The starting design is a 74-residue minibinder that rests its first and third helices against L-rhamnose mutarotase from Micrococcus.

Target: MRIEMERFRVRAGKEARAREWIAFLRENPETFRETLEPERMYVETIFSETVGDALYLWWYTLQGEDGAELSDSTHWLDERHAAYWRECIDPDEPSLLLTPEVHMSPERVEDAMRPLGE

Starting binder: DEDDYDEDIDDEEDFEEFMRWFQARAQRAMDRNDRRRARRLRRLYERYKRKYPRFFKGYRGMFTFLRIFFKFLR

The two are predicted to dock like this:
């Protein structure tokens, strides 16, 4: 299981576009879900926070180890996602990465997150 | 050459330095829509991954960024 919490800064002046990006994902849940399976992404949650004038987006992800190889599939949502990223994410501020210390799920949930062939 | 990284990775500090350097360069290549530079950076990333597999195996950082970067290269 790969567990990540990674933060990116939104470019000054692109806050509304970033909100459109998030709304786009929220409004297309079935399409968004389709992008998860090829990457063995069990959970993807996006959080936002404002610190001072800066808008930050946080990605919380739980991914299977067999998803480390990036998918060859070309999905139209992935292209929109990358385009929003280029427009909205500040390239000059490094991401912030948290260290996972404790992660726990009920056994039946852990069973659903098994890599293929386990 | 600005996109050429030739330092050895001997410990976790070296690995974190490489990843920060790589992220900064890959992010700028995406921002400029510079696919040639991005492909060169991807090849560099893959070389280091092959040379130092223990640092990359199970690495829990920057996967969200790497997903976007590799999608950019499609």
């Amino acid at each position: 299981m790969r567990i990540e919490m990674e933060r990116f800064r939104v470019r000054a002046g692109k806050e509304a576009r970033a909100r459109e990006w998030i709304a786009f994902l929220r409004e297309n849940p079935e399409t968004f879900r389709e992008t998860l399976e090829p990457e063995r992404m069990y959970v993807e949650t996006i959080f936002s926070e404002t610190v001072g004038d800066a808008l930050y987006l946080w990605w919380y992800t739980l991914q299977g180890e067999d998803g480390a190889e990036l998918s060859d599939s070309t999905h139209w949502l992935d292209e929109r996602h990358a385009a929003y990223w280029r427009e909205c994410i500040d390239p000059d501020e490094p991401s912030l990465l948290l260290t996972p210390e404790v992660h726990m799920s009920p056994e039946r949930v852990e069973d659903a997150m098994r890599p293929l062939g386990e | 050459d600005e996109d050429d990284y030739d330092e050895d990775i001997d410990d976790e500090e070296d690995f974190e330095e490489f990843m920060r350097w790589f992220q900064a360069r890959a992010q700028r290549a995406m921002d400029r829509n510079d696919r040639r530079r991005a492909r060169r950076l991807r090849r560099l990333y893959e070389r280091y991954k092959r040379k130092y597999p223990r640092f990359f195996k199970g690495y829990r950082g920057m996967f969200t960024f790497l997903r976007i970067f590799f999608k950019f290269l499609r």

The binder's helix 1 lies against target Pro91 and forms salt bridges with target Arg11 and Asp92. Helix 3 hydrogen-bonds to a target strand at Glu4, covers target Phe8, Trp59, His81 and Trp85, and pairs its positive charges with target Glu39, Glu44 and Asp78.

All structures and outcomes here are computed rather than measured, so real binding may differ. Each mutant is made from the template, meaning the best design so far. Changed residues are always the binder's, and the partners they touch are the target's.

## Mutant 1

Q: What's the likely effect of Met62 to Tyr, Phe63 to Gly and Ile68 to Met? Loop residue Met62 grazes target Leu97. In helix 3, Phe63 rests on Arg2, Glu4 and Leu70, and Ile68 on His81 and Trp85.

A: A large predicted gain in binding, making this the template. Tyr62 settles on Leu97, Met68 keeps the isoleucine's partners, and Gly63 makes backbone hydrogen bonds to Glu6 as well as Glu4. Binder Arg20 also bonds to the Ser95 backbone. Removing the phenyl ring may let the main chain approach the target strand, though no change is tested alone.

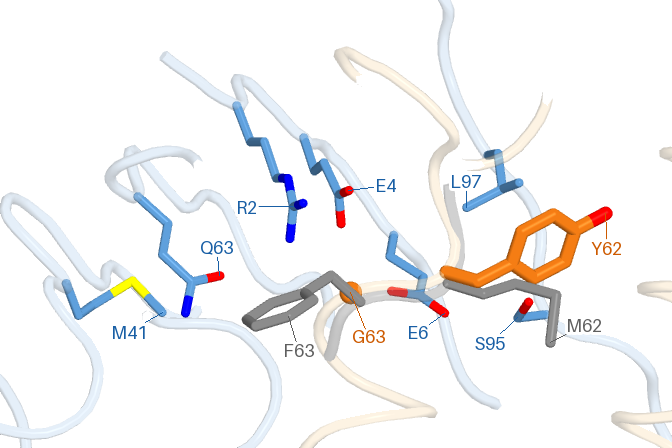
Phe63 to Gly and Met62 to Tyr near target Glu4, Glu6 and Leu97, with old side chains gray, new ones orange and target residues blue. In every panel, a dashed line is a polar contact in that particular model; the text follows the consensus of the predictions, so the two can differ.

## Mutant 2

Q: Do Gly61 to Trp, Tyr62 to Val and Phe70 to Met make a stronger or weaker binder? In the loop, Gly61's backbone bonds to target Glu4 and Tyr62 covers Leu97. Phe70, in helix 3, brushes Glu69.

A: Much weaker, by prediction, so the template stays. No reliable placement emerges. Bulk at 61 or reduced cover of Leu97 could unsettle the loop.

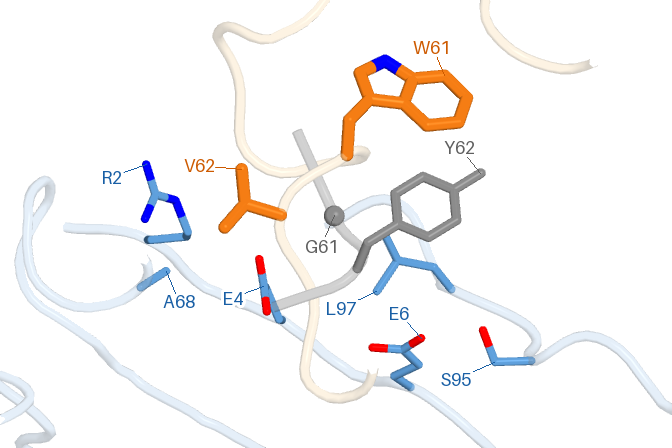
Tyr62 to Val and Gly61 to Trp near target Glu4 and Leu97.

## Mutant 3

Q: How would Arg20 to Ser, Gly61 to Lys and Arg74 to His alter engagement? Arg20, in helix 1, hydrogen-bonds to target Ser95, and Gly61 to Glu4. Terminal Arg74 bonds to the Ser71 and Ser73 backbones and pairs with Asp78.

A: They weaken modelled engagement and are dropped. Ser20 has no lasting contact, Lys61 lies on Leu97, and His74 meets Ser71, Ser73 and Thr74 without the salt bridge. Binder Gly63 also loses its bond to Glu6. The new packing probably cannot repay the lost polar contacts.

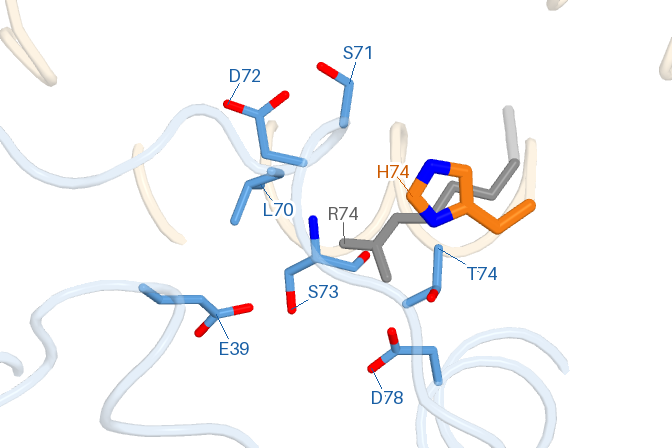
Arg74 to His near target Ser71, Ser73 and Asp78.

## Mutant 4

Q: Are Arg42 to Asp, Arg60 to Leu and Arg74 to Ala deleterious to binding? Arg42, in helix 2, has no regular partner, loop residue Arg60 sits near the like-charged target Arg2, and Arg74 holds Ser71, Ser73 and Asp78.

A: Yes, severely so in the prediction, and the template stays. The binder's position is uncertain. Alanine cannot bridge to Asp78, and losing positive charge may suit this acidic site poorly.

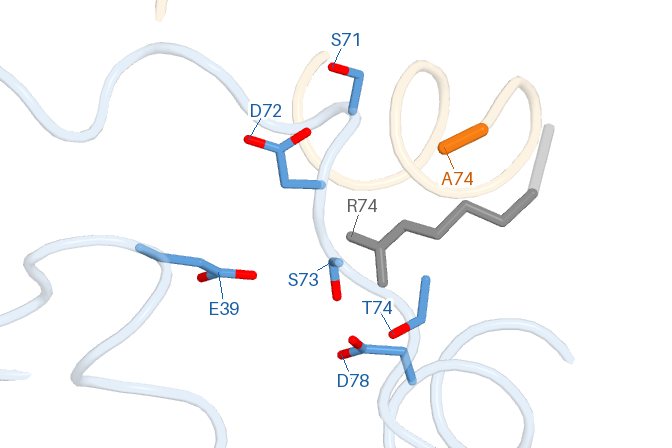
Arg74 to Ala near target Ser71, Ser73 and Asp78.

## Mutant 5

Q: What's the likely effect of Tyr59 to Gln and Lys71 to Leu? Loop residue Tyr59 makes no lasting contact, while Lys71, in helix 3, forms salt bridges with target Glu39 and Asp78.

A: A predicted gain in binding, and this becomes the template. Gln59 lies against Arg2, Ile3 and Pro100 and hydrogen-bonds to the Ile3 backbone. Leu71 still touches Asp78, and binder Thr64 gains a bond to Glu6. A better hold on the strand may outweigh the lost salt bridges.

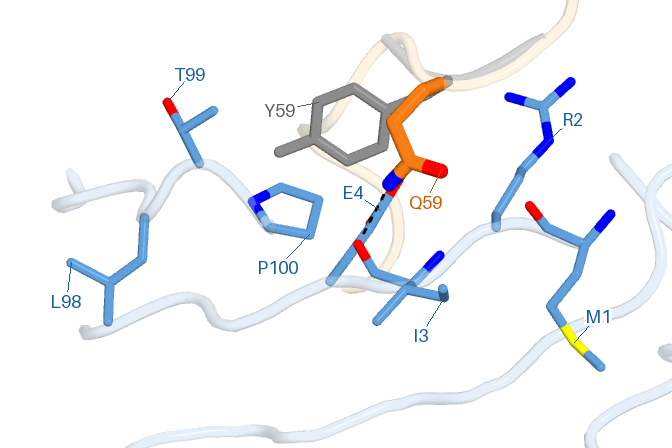
Tyr59 to Gln near target Arg2, Ile3 and Pro100.

## Mutant 6

Q: Do Arg32 to Glu, Phe70 to Tyr and Phe72 to Met make a stronger or weaker binder? Arg32, in helix 1, has no regular partner. In helix 3, Phe70 skims target Glu69 and Phe72 leans on Arg86.

A: Stronger, by prediction, and all three carry forward. Glu32 remains unpartnered, Tyr70 sits against Glu69, and Met72 keeps Arg86. Binder Met30 now reaches Trp85, Gln59 bonds to the Met1 backbone, and Phe65's backbone bonds to Glu6, although Thr64 loses a bond there. The benefit may come from a subtle reseating of the binder.

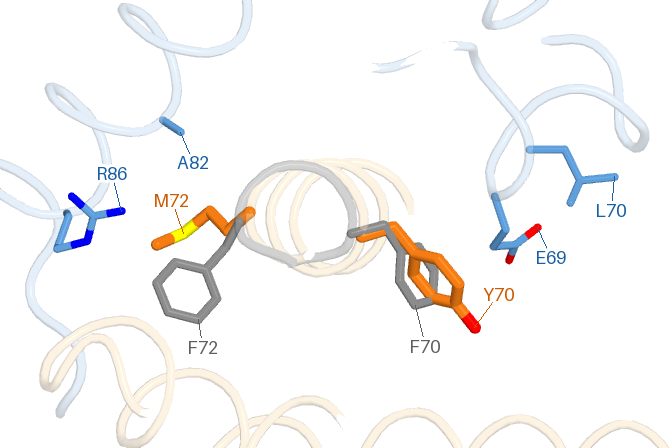
Phe70 to Tyr and Phe72 to Met near target Glu69 and Arg86.

## Mutant 7

Q: How would Asp31 to Asn and Met68 to Leu alter engagement? Asp31, in helix 1, pairs with target Arg11 and touches Pro91. Met68 lies on His81 and Trp85.

A: They greatly weaken predicted engagement and are dropped. Leu68 keeps the same partners, while Asn31 trades the salt bridge for bonds to the Arg86 and Ile89 backbones. Hydrogen bonds to target Arg2, Pro91 and Ser95 disappear, suggesting that the charge pair helps position the binder.

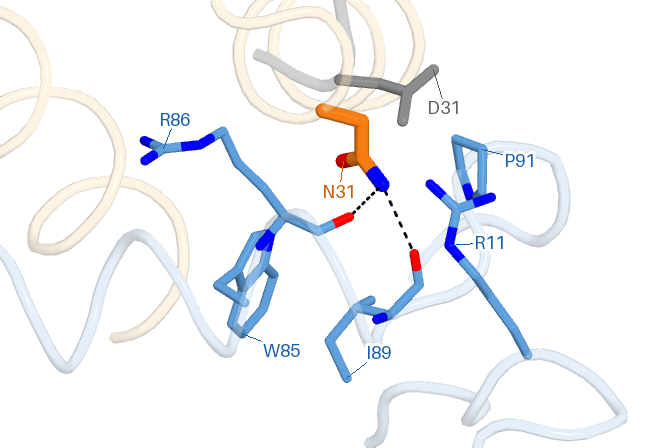
Asp31 to Asn near target Arg11, Arg86 and Ile89.

## Mutant 8

Q: Are Asp31 to Arg, Leu66 to Tyr and Tyr70 to Met deleterious to binding? Asp31 pairs with target Arg11. In helix 3, Leu66 grazes Glu69 and Tyr70 rests on it.

A: Yes, the expected loss is large, and the template stays. Arg31 pairs with Asp92 instead, Tyr66 finds no stable partner, and Met70 shifts to Leu70 and Ser71. The same bonds to Arg2, Pro91 and Ser95 vanish, again consistent with Arg11 favoring an acidic partner.

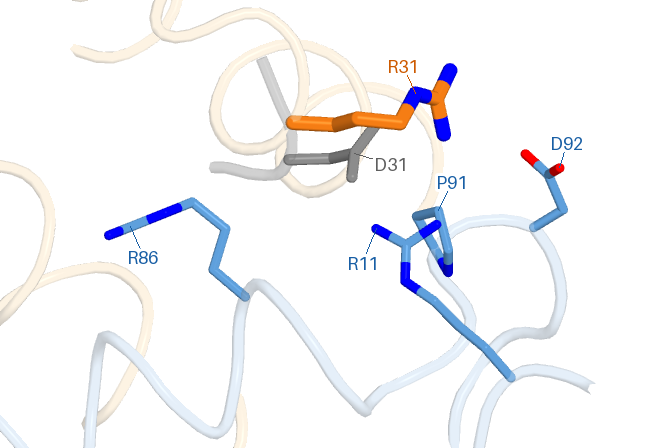
Asp31 to Arg near target Arg11 and Asp92.

## Mutant 9

Q: What's the likely effect of Gly58 to Ala, Arg67 to Tyr and Met68 to Ser? Loop residue Gly58 makes a backbone bond to target Arg2. In helix 3, Arg67 bridges Glu39 and Glu44, and Met68 covers His81 and Trp85.

A: A large predicted loss in binding, so none is kept. Ala58 lets go of Arg2. Tyr67 hydrogen-bonds to Asp78 and Ser68 to His81, but these bonds probably cannot replace the salt bridges and methionine's nonpolar bulk.

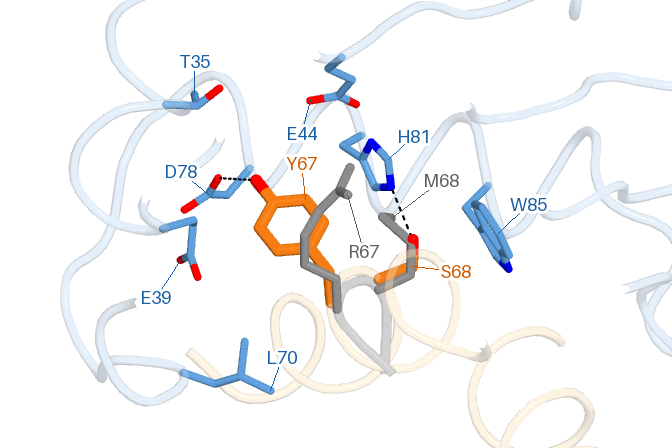
Arg67 to Tyr and Met68 to Ser near target Glu39, Asp78 and His81.

## Mutant 10

Q: Do Tyr62 to Val, Arg67 to His and Tyr70 to His make a stronger or weaker binder? Tyr62 covers target Leu97, Arg67 pairs with Glu39 and Glu44, and Tyr70 meets Glu69.

A: Far weaker, as computed, and the template stays. There is no dependable bound structure to inspect. Histidine, shorter and mostly neutral, is probably a poor substitute for arginine between glutamates.

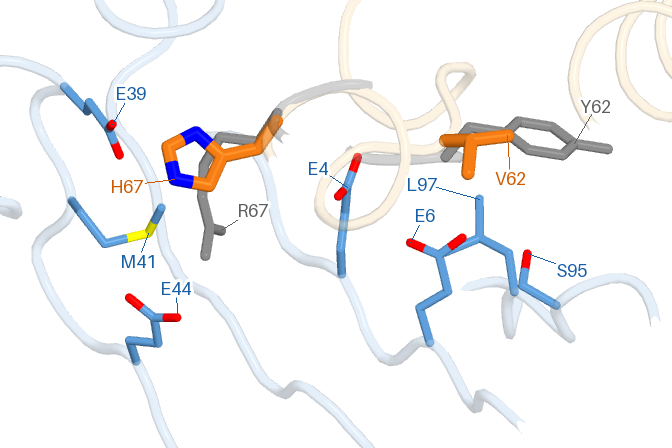
Arg67 to His and Tyr62 to Val near target Glu39, Glu44 and Leu97.

## Mutant 11

Q: How would Phe65 to Tyr, Met68 to Ile and Met72 to Trp, all in helix 3, alter engagement? Phe65 touches target Phe8 and bonds to Glu6, Met68 covers His81 and Trp85, and Met72 meets Arg86.

A: They sharply weaken modelled engagement and are dropped. The binder cannot be placed with confidence. Since the starting design accommodates Ile68, crowding at 65 or 72 is a plausible contributor.

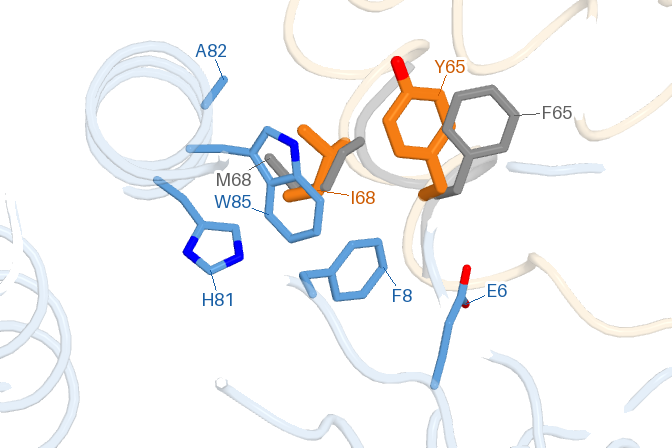
Met68 to Ile and Phe65 to Tyr near target Phe8, His81 and Trp85.

## Mutant 12

Q: Are Arg20 to Glu, Gln59 to Phe and Thr64 to Pro deleterious to binding? Arg20 bonds to target Ser95, and Gln59 to Met1 and Ile3. Thr64, in helix 3, nestles among Phe8, Trp59 and Trp85, with a backbone bond to Glu6.

A: Yes, heavily so by prediction, and the template stays. No clear binding arrangement results. Each change could remove hydrogen bonding: glutamate and phenylalanine lack side-chain donors, and proline lacks a backbone NH.

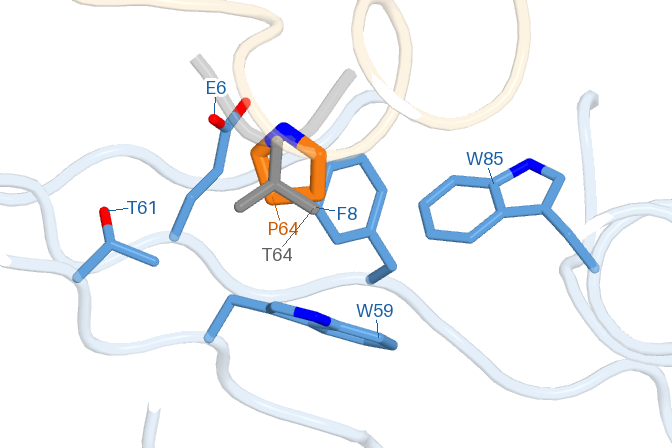
Thr64 to Pro near target Glu6, Phe8, Trp59 and Trp85.

## Mutant 13

Q: What's the likely effect of Gln59 to Tyr, Met68 to Phe and Tyr70 to Phe? Gln59 bonds to target Met1 and Ile3, Met68 lies on His81 and Trp85, and Tyr70 on Glu69.

A: A large computed loss in binding, so none is kept. Phe68 additionally reaches target Trp21 and Trp59, but binder Tyr59 and Phe70 make only glancing contact, and bonds to Arg2, Pro91 and Ser95 go. The ring at 68 may gain packing at the expense of the overall fit.

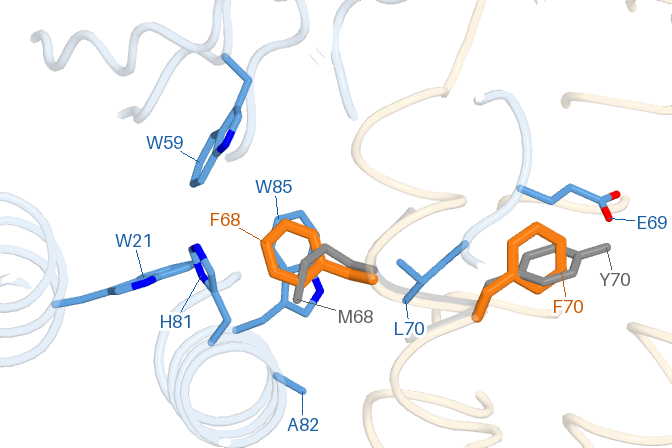
Met68 to Phe and Tyr70 to Phe near target Trp21, Trp59, Glu69 and Trp85.

## Mutant 14

Q: Do Gln27 to His and Arg28 to Val, both in helix 1, make a stronger or weaker binder? Gln27 touches target Pro91 and bonds to its backbone, while Arg28 pairs with Asp92.

A: Much weaker, by prediction, and the template stays. The new contacts are uncertain, but valine cannot form the salt bridge, so helix 1 may lose its hold on this target loop.

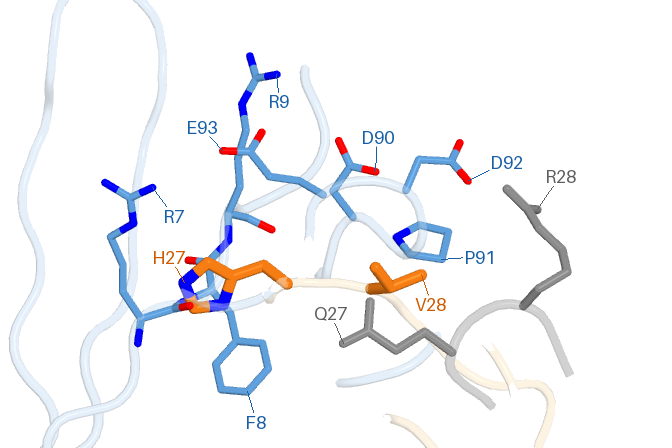
Gln27 to His and Arg28 to Val, laid onto the template's pose, near target Pro91 and Asp92.

## Mutant 15

Q: How would Arg20 to His, Gln27 to Ile and Arg67 to Phe alter engagement? Arg20 and Gln27 bond to the target backbone at Ser95 and Pro91 respectively, and Arg67 bridges Glu39 and Glu44.

A: They greatly weaken expected engagement and are dropped. His20 loses contact, while Ile27 merely touches Pro91 and Phe67 touches Glu39. Bonds to target Met1, Arg2 and Glu6 also go. Nonpolar side chains probably leave these polar sites unsatisfied.

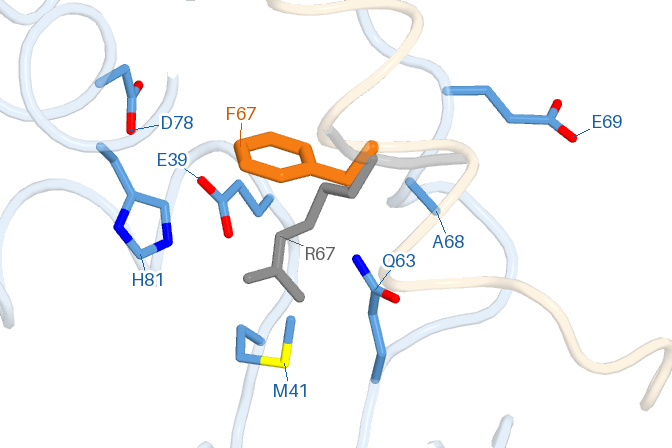
Arg67 to Phe near target Glu39 and Met41.

## Mutant 16

Q: Are Tyr45 to Leu, Lys57 to Glu and Leu66 to Val deleterious to binding? Tyr45, in helix 2, and Leu66, in helix 3, skim target Glu69. Loop residue Lys57 brushes Arg2.

A: Yes, the predicted loss is large, and the template stays. No trustworthy placement emerges, and such light contacts do not explain the result. These residues might support the binder's own fold.

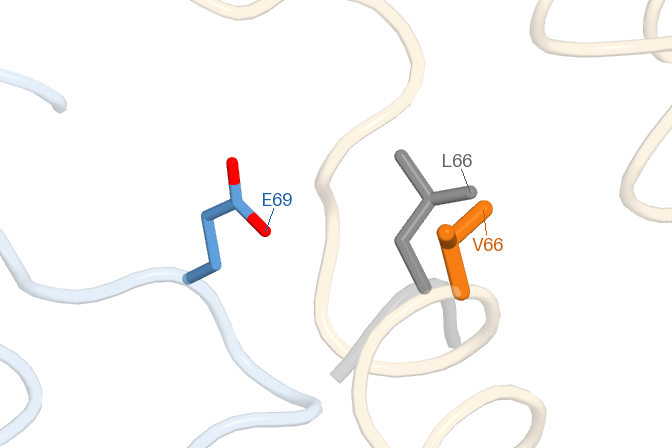
Leu66 to Val near target Glu69.

## Mutant 17

Q: What's the likely effect of Arg20 to Tyr, Phe56 to Tyr and Gly61 to Tyr? Arg20 bonds to target Ser95, while loop residues Phe56 and Gly61 make backbone bonds to Arg2 and Glu4 respectively.

A: A large predicted loss in binding, so none is kept. Both loop bonds survive, Tyr61 meets Arg2 and Ala68, and Tyr20 moves onto Pro94. However, binder Gln27 loses its bond to Pro91, and binder Arg60 its salt bridge with Glu69. The added rings may displace these polar contacts.

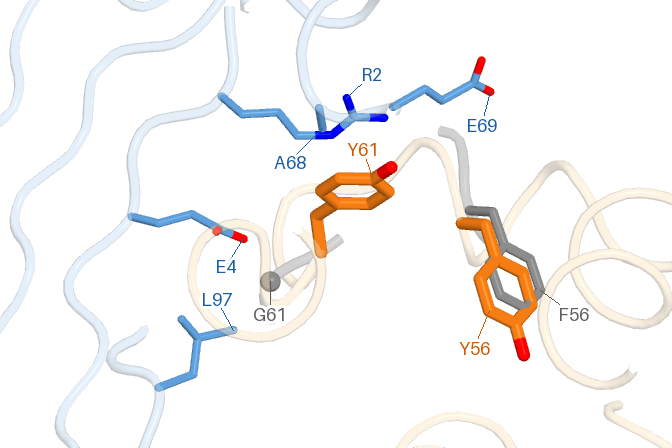
Gly61 to Tyr and Phe56 to Tyr near target Arg2, Glu4 and Ala68.

## Mutant 18

Q: Do Gly61 to Gln and Thr64 to Tyr make a stronger or weaker binder? Gly61 bonds to target Glu4, and Thr64 bonds to Glu6 while fitting against Phe8, Trp59 and Trp85.

A: Far weaker, as modelled, and the template stays. The binding position is unresolved. Tyrosine may be too large for threonine's niche, and glutamine may restrict the loop.

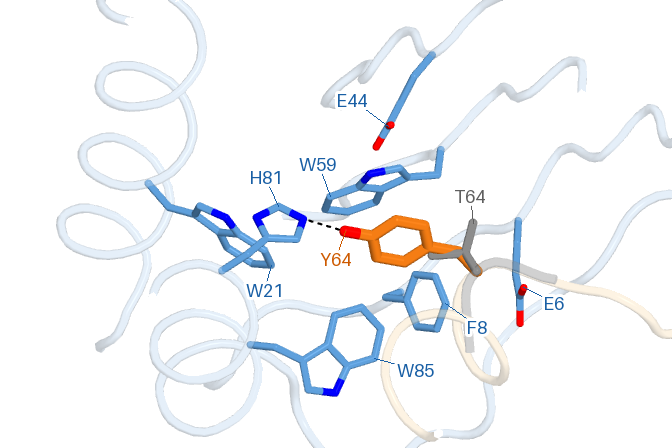
Thr64 to Tyr near target Phe8, Trp59 and Trp85.

## What the target wants

The best design is mutant 6, which includes the changes from mutants 1 and 5 and is predicted to bind far better than the start.

Final binder: DEDDYDEDIDDEEDFEEFMRWFQARAQRAMDENDRRRARRLRRLYERYKRKYPRFFKGQRGYGTFLRMFYLMLR

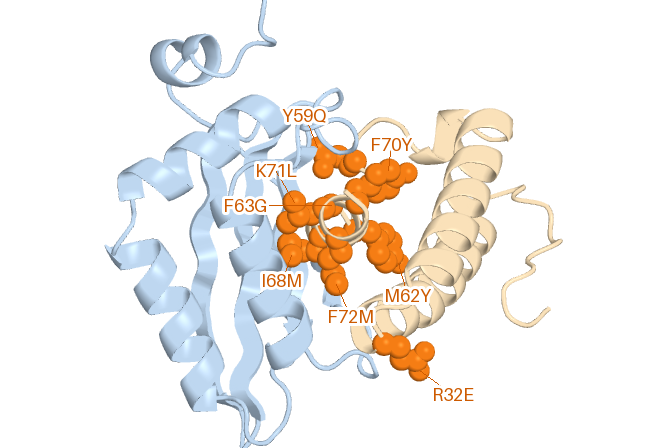
The whole final complex, with the target pale blue, the binder pale orange and side chains that differ from the start as orange spheres.

Every mutant combines changes, so preferences at single positions are inferences. The predictions favor a binder whose main chain, from 56 to 65, hydrogen-bonds along target Arg2, Glu4 and Glu6. That stretch does best with glycine at 58, 61 and 63, a hydrogen-bonding glutamine at 59, and tyrosine at 62 over target Leu97.

In helix 3, they favor compact Thr64, aromatic Phe65 and flexible Met68 against the target's aromatic patch, with positive Arg67 facing target Glu39 and Glu44. Binder Tyr70, Leu71 and Met72 supply further packing, and Arg74 bonds to target Ser71. In helix 1, they favor hydrogen-bond donors at 20 and 27, positive Arg28 for target Asp92, and negative Asp31 for target Arg11.

The predictions disfavor enlarging binder Gly58, Gly61 or Thr64, replacing Met68, removing the charges at 28, 31 or 67, and trading hydrogen bonds to the target backbone for extra bulk.